The target is a cytochrome P460 domain-containing protein from Pseudomonadota.

Target sequence: MSKAAWFLALTLIASAAVAGDERIAFPSDYKSTFTNYLNLDRIQNEDQIIHLFANDTAIEAAQAGRELPNGSVLVGEIYAARKDENGKVQKSSLGLRIRDKLAAVAVMQKGENWGAAMPEDLRNGDWDFAIFSPEGKRLEKDLNACRQCHAPLAGTQHLFSLEHLAR

Starting binder: DEEEIKKLYEKLKRMMKEAGDFEDFAANNPEFWKIYRKIIKMIKKNPSESYRNYWKELKKMAI

Computed backbone of the complex, before any changes:
């Protein structure tokens, strides 16, 4: 048996662990080509604001009342919220957080059979997740927090914001 | 039922408020996910107006 056969076997085992977030490219043109459809103060982090974008594939399916197809891409711009001199989150006179610097860019993308290898409690249909720096550099984060939060939402296609996509 | 979901939701909110880095907290806290999943299950099972209000609040987790 050749050394190449052993190398191929080891390569197959290793690639399964990384395939999740590497399937998702940073959508570098999202600010100009996606639709910003929802902005809000996040409840799980009192000092964060999120701005949500979706590509036309996702928007058109949602408006038609159809399941979002493979190739749907959602982007979440995660901003820090402005803090006062005592480190407390500032609120505007309208009771809203005030945007400070962009901290991260989260991406959800749906691809054919992407959920097949996921454990059931981490499976989000064929959605998967990635997170990037503001400059588009892939971040090494535990994406299972994303998967666990979205997994029980099958009735709304694993999305918190589906209603707003279908505007 | 409504008193139970209220208690669970208030506990969930306290856990999120007391978390430093939420991603770190969530990765190491199976009780959080247990409570979260129970609330979601209760909302799905009993779609009353008061239960829909809890869903409206949870949607602010966003994306």
């Amino acid at each position: 048996m050749s050394k190449a056969a052993w190398f191929l076997a080891l390569t197959l085992i290793a690639s399964a662990a990384v395939a999740g977030d590497e399937r998702i490219a940073f959508p570098s043109d999202y600010k100009s080509t996606f639709t910003n459809y929802l902005n809000l103060d996040r409840i799980q982090n009192e000092d964060q604001i999120i701005h949500l974008f979706a590509n036309d594939t996702a928007i058109e399916a949602a408006q038609a009342g159809r399941e979002l197809p493979n190739g749907s891409v959602l982007v979440g711009e995660i901003y820090a919220a402005r803090k006062d001199e005592n480190g407390k989150v500032q609120k505007s006179s309208l009771g809203l957080r005030i945007r400070d610097k962009l901290a991260a860019v989260a991406v959800m993308q749906k691809g054919e059979n992407w959920g097949a290898a996921m454990p059931e409690d981490l499976r989000n249909g064929d959605w998967d997740f990635a997170i990037f720096s503001p400059e588009g550099k892939r971040l090494e984060k535990d994406l299972n927090a994303c998967r666990q939060c979205h997994a029980p939402l099958a009735g709304t296609q694993h999305l918190f914001s589906l209603e707003h996509l279908a505007r | 039922d409504e008193e139970e979901i209220k208690k669970l939701y208030e506990k969930l909110k306290r856990m999120m408020k007391e978390a430093g880095d939420f991603e770190d907290f969530a990765a190491n806290n199976p009780e959080f996910w247990k409570i979260y999943r129970k609330i979601i299950k209760m909302i799905k099972k009993n779609p009353s107006e008061s239960y829909r209000n809890y869903w409206k609040e949870l949607k602010k987790m966003a994306i």

Every structure and binding effect described here is a computed prediction, and none has been measured.

## Trial 1: Positions 13 and 27

What happens when the binder changes lysine 13 to methionine and alanine 27 to leucine? Lys13 has no steady contact, and Ala27 only grazes the target's Asp142.

The modelled interaction gets stronger, making this the running best. Met13 rests against the target's Ile43, and Leu27 against its Asp142, Asn144 and Ala145. The added nonpolar contact probably helps, though neither change is tested alone.

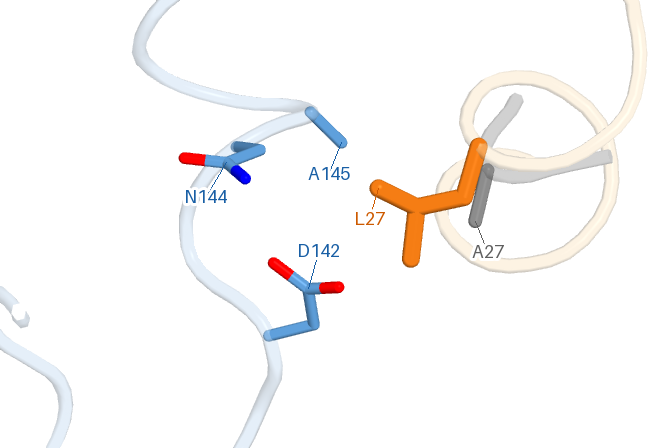
Alanine 27 to leucine beside the target's Asp142, Asn144 and Ala145, with the old side chain gray, the new one orange and target residues blue. These views use one predicted model apiece and draw its polar contacts as dashes; only those that persist from model to model count as bonds in the text.

## Trial 2: Positions 23, 36 and 63

How does the binder fare with glutamate 23 to serine, tyrosine 36 to phenylalanine and isoleucine 63 to phenylalanine? On the target, Glu23 touches Ala145, Tyr36 hydrogen-bonds to the Cys149 backbone, and Ile63 nestles against Leu52, Leu74 and Met108.

The modelled interaction is far weaker, with no reliable placement, so the changes are dropped. Phe36 lacks the hydrogen-bonding hydroxyl, and Phe63 may be too bulky.

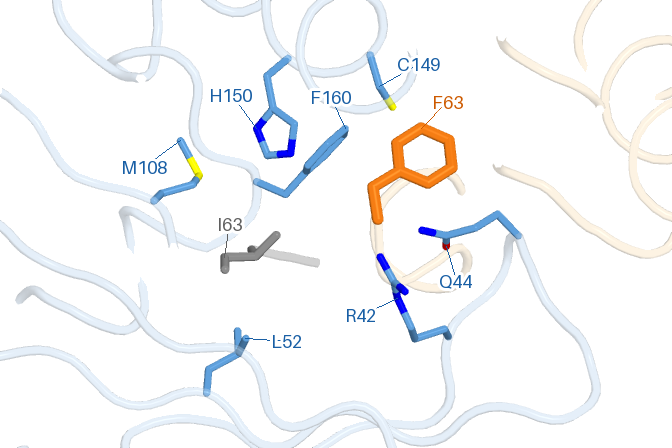
Isoleucine 63 to phenylalanine, overlaid on the earlier pose near the target's Leu52 and Met108.

## Trial 3: Positions 57 and 61

What about glutamate 57 to glutamine with methionine 61 to isoleucine? Glu57 brushes the target's Ile43, while Met61 lies against its Ile43, Gln44, Cys149 and Phe160.

This pair greatly weakens the modelled interaction and is discarded. Without a trustworthy pose, contacts cannot say which change is responsible.

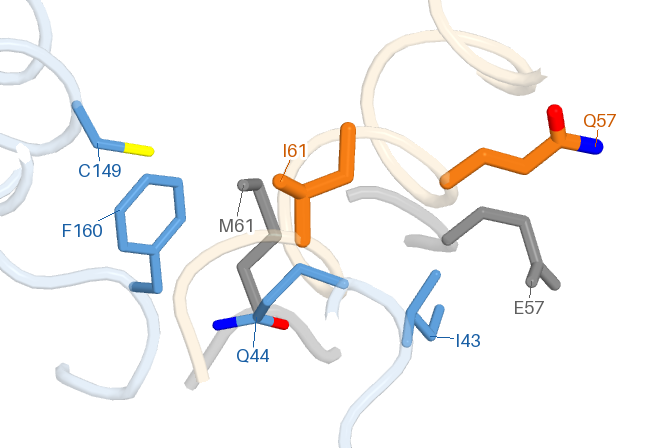
Methionine 61 to isoleucine and glutamate 57 to glutamine, with the target's Ile43, Gln44, Cys149 and Phe160.

## Trial 4: Positions 22 and 63

What follows from phenylalanine 22 to arginine and isoleucine 63 to valine? Phe22 leans on the target's Gln44, and Ile63 occupies the hydrophobic patch around its Leu52.

The predicted interaction weakens sharply and the binder's placement becomes uncertain, so the running best stands. Arginine replaces a ring with a charge, and valine may underfill the patch.

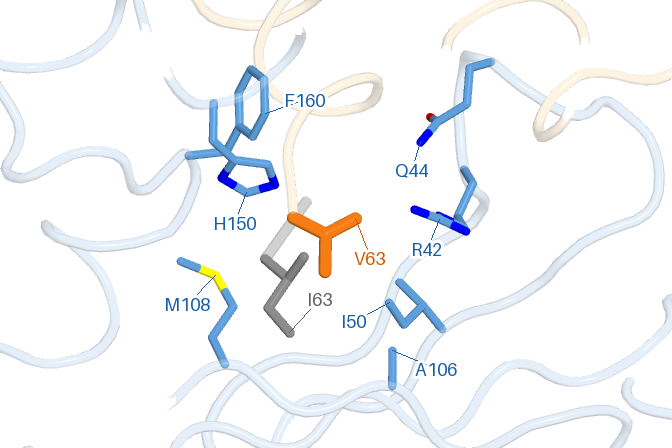
Isoleucine 63 to valine, superimposed on the earlier pose near the target's Ile50, Ala106 and Met108.

## Trial 5: Positions 9, 20 and 27

Where do tyrosine 9 to glycine, glycine 20 to methionine and leucine 27 to phenylalanine lead? Tyr9 and Gly20 skim the target's Ile43 and Asn45, respectively, and Leu27 covers its Asp142, Asn144 and Ala145.

They give a much weaker modelled interaction with no dependable pose, and are set aside. Adding glycine to a helix and removing it from a loop could both unsettle the fold.

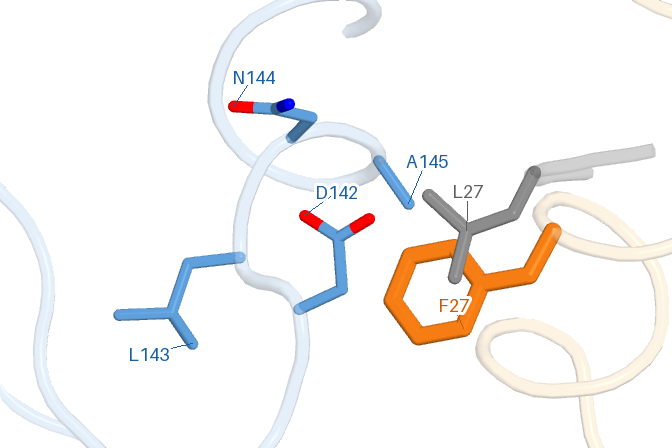
Leucine 27 to phenylalanine, beside target residues Asp142 through Ala145.

## Trial 6: Positions 23 and 27

What do glutamate 23 to lysine and leucine 27 to isoleucine do? Both original residues touch the target's Ala145.

The modelled interaction becomes far weaker, the pose is doubtful, and neither change stays. Reversing the charge might matter, as might isoleucine's branching close to the helix backbone.

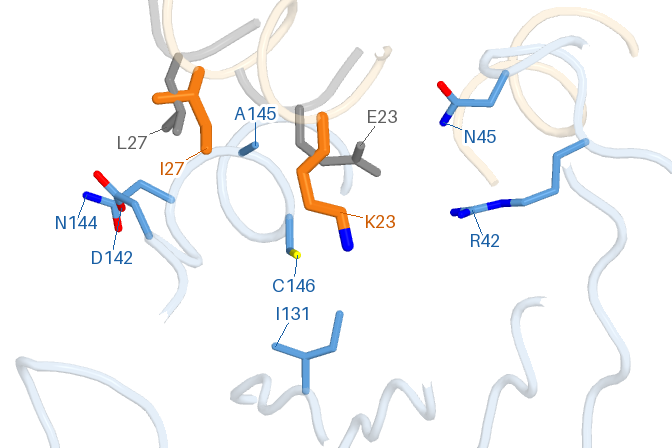
Leucine 27 to isoleucine and glutamate 23 to lysine, overlaid on the earlier pose near the target's Asp142 and Ala145.

## Trial 7: Positions 23 and 27 again

And glutamate 23 to aspartate with leucine 27 to alanine? These shorten the same two side chains beside the target's Ala145.

The pair is rejected, with a much weaker modelled interaction and no convincing placement. The charge is preserved, so lost reach is a plausible cause.

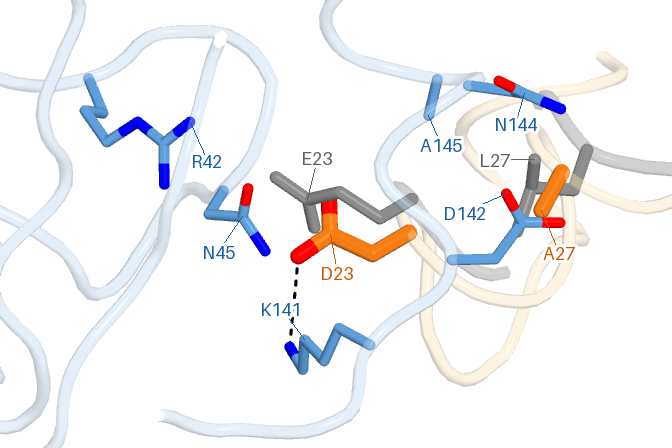
Leucine 27 to alanine and glutamate 23 to aspartate, near the target's Lys141, Asp142 and Ala145.

## Trial 8: Positions 27, 40 and 63

What comes of leucine 27 to tyrosine, isoleucine 40 to alanine and isoleucine 63 to glutamine? The original residues meet the target around Ala145, Leu153 and Leu52, respectively.

Predicted binding is far weaker and no clear pose emerges, leaving the running best unchanged. Ala40 offers less nonpolar surface, and polar Gln63 probably suits the hydrophobic patch poorly.

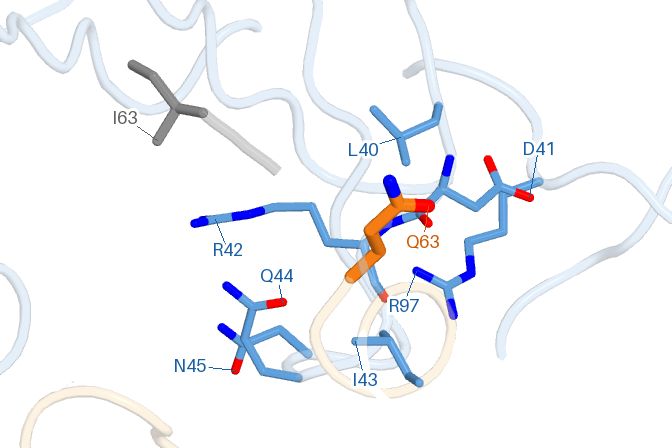
Isoleucine 63 to glutamine, laid over the earlier pose with target residues Leu40 through Asn45.

## Trial 9: Positions 23 and 44

How do glutamate 23 to lysine and lysine 44 to arginine play out? Glu23 contacts the target's Ala145, and the binder's Lys44 hydrogen-bonds to the target's Pro152 backbone.

The modelled interaction again weakens greatly, without a credible pose, and both are dropped. Every variant replacing Glu23 has fared badly, hinting that it matters, although other changes always accompany it.

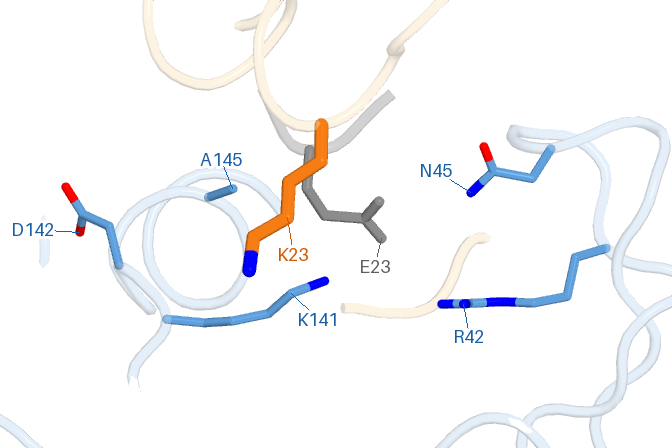
Glutamate 23 to lysine, overlaid on the earlier pose near the target's Arg42, Lys141 and Ala145.

## Trial 10: Positions 40, 55 and 63

What if the binder takes isoleucine 40 to methionine, tryptophan 55 to tyrosine and isoleucine 63 to asparagine? Ile40 and Trp55 share the target's Leu153, Trp55 also meets its Phe160, and Ile63 sits by its Leu52.

A far weaker modelled interaction and an unresolved placement rule this set out. A smaller ring at 55 and a polar residue at 63 may both sacrifice hydrophobic contact.

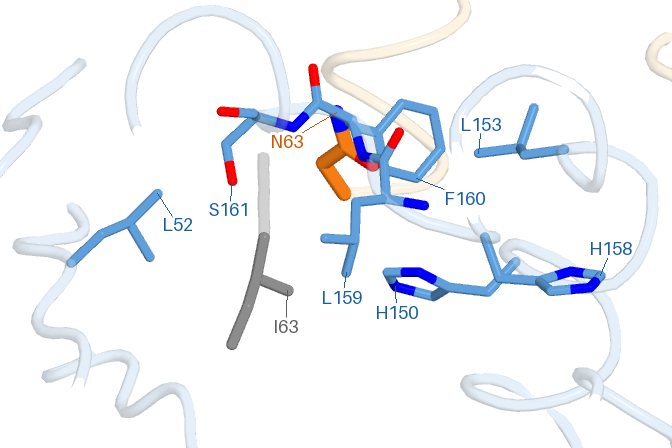
Isoleucine 63 to asparagine, superimposed on the earlier pose near the target's Leu52, Phe160 and Ser161.

## Trial 11: Positions 22, 40 and 60

What is the effect of phenylalanine 22 to tyrosine, isoleucine 40 to leucine and lysine 60 to leucine? On the target, Phe22 touches Gln44, the binder's Ile40 touches Leu153, and Lys60 lies along Leu40 and Ile43.

The modelled interaction gets much weaker, so none is kept. No reliable pose remains to explain why.

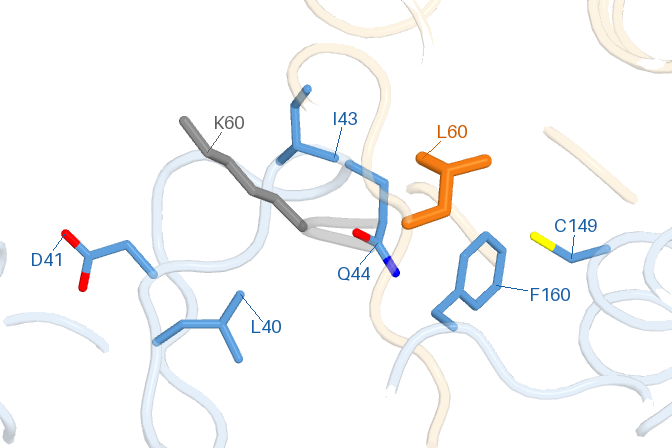
Lysine 60 to leucine, laid over the earlier pose beside the target's Leu40 and Ile43.

## Trial 12: Positions 59, 61 and 63

What happens with lysine 59 to glutamine, methionine 61 to isoleucine and isoleucine 63 to leucine? Lys59 forms a salt bridge with the target's Glu163, Met61 lies between its Ile43 and Phe160, and Ile63 contacts its Leu52, Leu74 and Met108.

The modelled interaction gets far stronger, and this becomes the running best. Gln59 trades the salt bridge for a hydrogen bond to the target's Phe160 backbone. Ile61 and Leu63 keep the same packing partners, perhaps with a better fit, though Leu63 loses some backbone hydrogen bonding. Ile61 also appeared in trial 3, so its effect may depend on the accompanying changes.

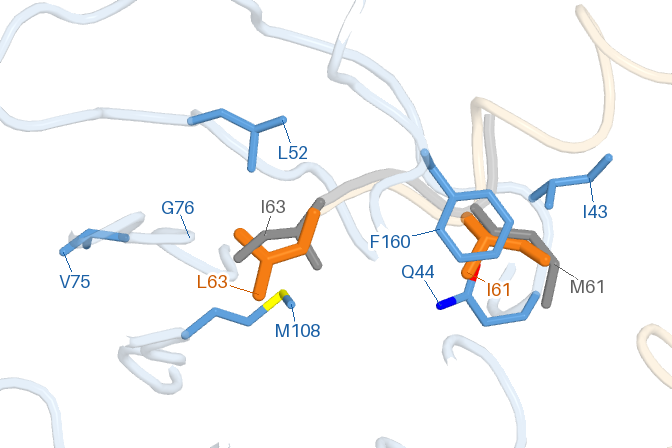
Isoleucine 63 to leucine and methionine 61 to isoleucine, among the target's Ile43, Leu52, Met108 and Phe160.

## Trial 13: Positions 27, 60 and 63

How about leucine 27 to tryptophan, lysine 60 to valine and leucine 63 to methionine? On the target, Leu27 sits by Ala145, Lys60 pairs backbones with Ile43, and Leu63 fills the Leu52 patch.

With a much weaker predicted interaction and an uncertain pose, the variant is abandoned. Tryptophan may be too large, and valine is a poor helix former.

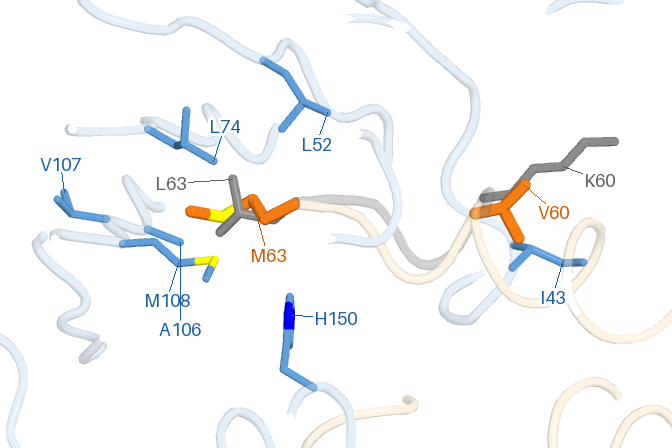
Leucine 63 to methionine and lysine 60 to valine, with the target's Ile43, Leu52, Leu74 and Met108.

## Trial 14: Positions 57, 61 and 63

What do glutamate 57 to glutamine, isoleucine 61 to tyrosine and leucine 63 to glutamine bring? Glu57 grazes the target's Ile43, while Ile61 and Leu63 meet the surfaces around its Phe160 and Leu52.

The modelled interaction is far weaker, no placement is convincing, and the running best holds. Tyr61 may crowd its site, and Gln63 again offers a polar group to nonpolar neighbors.

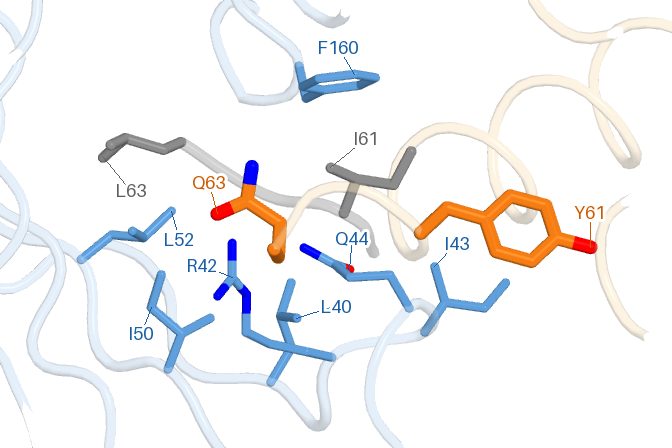
Leucine 63 to glutamine and isoleucine 61 to tyrosine, overlaid on the earlier pose near the target's Ile43, Leu52 and Phe160.

## Trial 15: Positions 27, 33 and 36

Where do leucine 27 to tyrosine, tryptophan 33 to histidine and tyrosine 36 to isoleucine leave the binder? Leu27 contacts the target's Asp142, Asn144 and Ala145, while Trp33 and Tyr36 both press on its Cys149.

These changes are dropped too, as the modelled interaction weakens steeply and loses any dependable pose. Less aromatic surface at 33 and 36, and the loss of Tyr36's hydroxyl, could explain it.

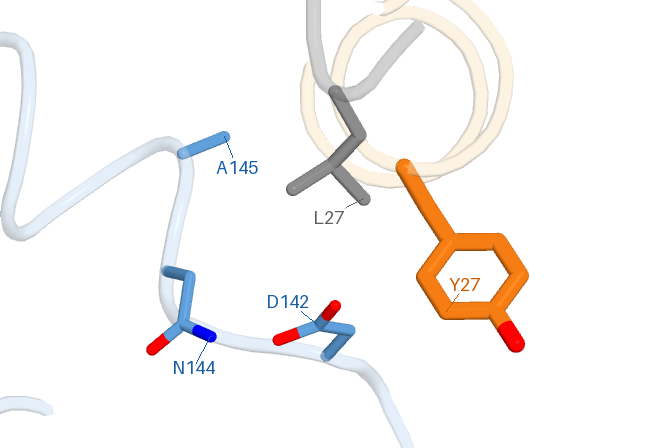
Leucine 27 to tyrosine, beside the target's Asp142, Asn144 and Ala145.

## Trial 16: Positions 13, 17 and 21

What results from methionine 13 to threonine, lysine 17 to threonine and aspartate 21 to glutamate? Only Met13 has a steady partner, the target's Ile43.

The modelled interaction gets weaker, and the running best stays. Thr13 loses that contact, Thr17 merely brushes the target's Glu46, and Glu21 makes no lasting contact. Position 13 may need a long nonpolar side chain.

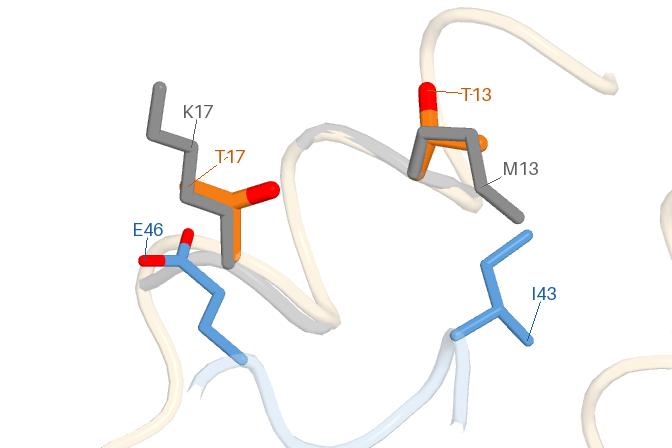
Methionine 13 to threonine and lysine 17 to threonine, with the target's Ile43 and Glu46.

## Trial 17: Positions 10, 16 and 62

How does the binder respond to glutamate 10 to lysine, methionine 16 to isoleucine and alanine 62 to glycine? Glu10 has no steady partner, Met16 touches the target's Gln44, and Ala62 rests on its Leu40 and Ile50.

The modelled interaction gets stronger, and all three are kept. Lys10 still has no steady partner, Ile16 retains its Gln44 contact, and Gly62 touches the target only lightly. Leu63 gains backbone pairing with the target's Ser161, perhaps helped by glycine's flexibility. Glu23 swaps the target's Ala145 for a salt bridge with its Lys141, while Ile61 loses contact with its Ile43.

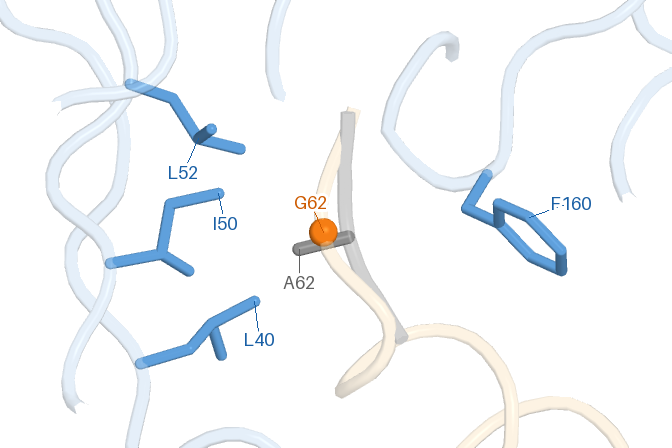
Alanine 62 to glycine, near the target's Leu40, Ile50, Leu52 and Phe160.

## What this target wants

The best design combines the changes from trials 1, 12 and 17. Its modelled interaction is far stronger than the starting binder's, and its interface is confidently predicted.

Final binder: DEEEIKKLYKKLMRMIKEAGDFEDFALNNPEFWKIYRKIIKMIKKNPSESYRNYWKELQKIGL

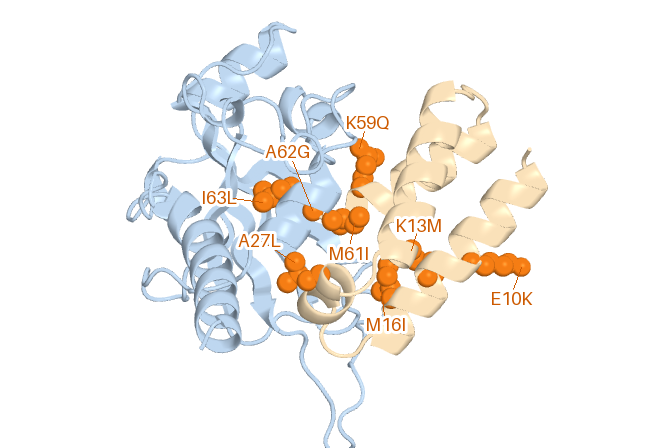
The final complex, with the target pale blue, the binder pale orange and side chains that differ from the start as orange spheres.

The predictions favor medium-sized nonpolar binder residues: Leu63 against the target's Leu52, Leu74 and Met108, Ile61 by its Cys149 and Phe160, Leu27 by its Ala145, and Met13 on its Ile43. The binder's Trp33, Tyr36, Ile40 and Trp55 cover the target from Gln148 to Leu153, plus Phe160, while Ile16 and Phe22 meet its Gln44.

Favored polar contacts include Glu23's salt bridge and hydrogen bonds from Tyr36 and Gln59 to the target's backbone. The binder's own backbone adds more at 60, 61 and 63, beside a flexible Gly62.

The predictions argue against polar or aromatic residues at 63, rings at 27, and replacing Glu23 or the interface aromatics. Since changes always came in groups, these single-position preferences remain inferences.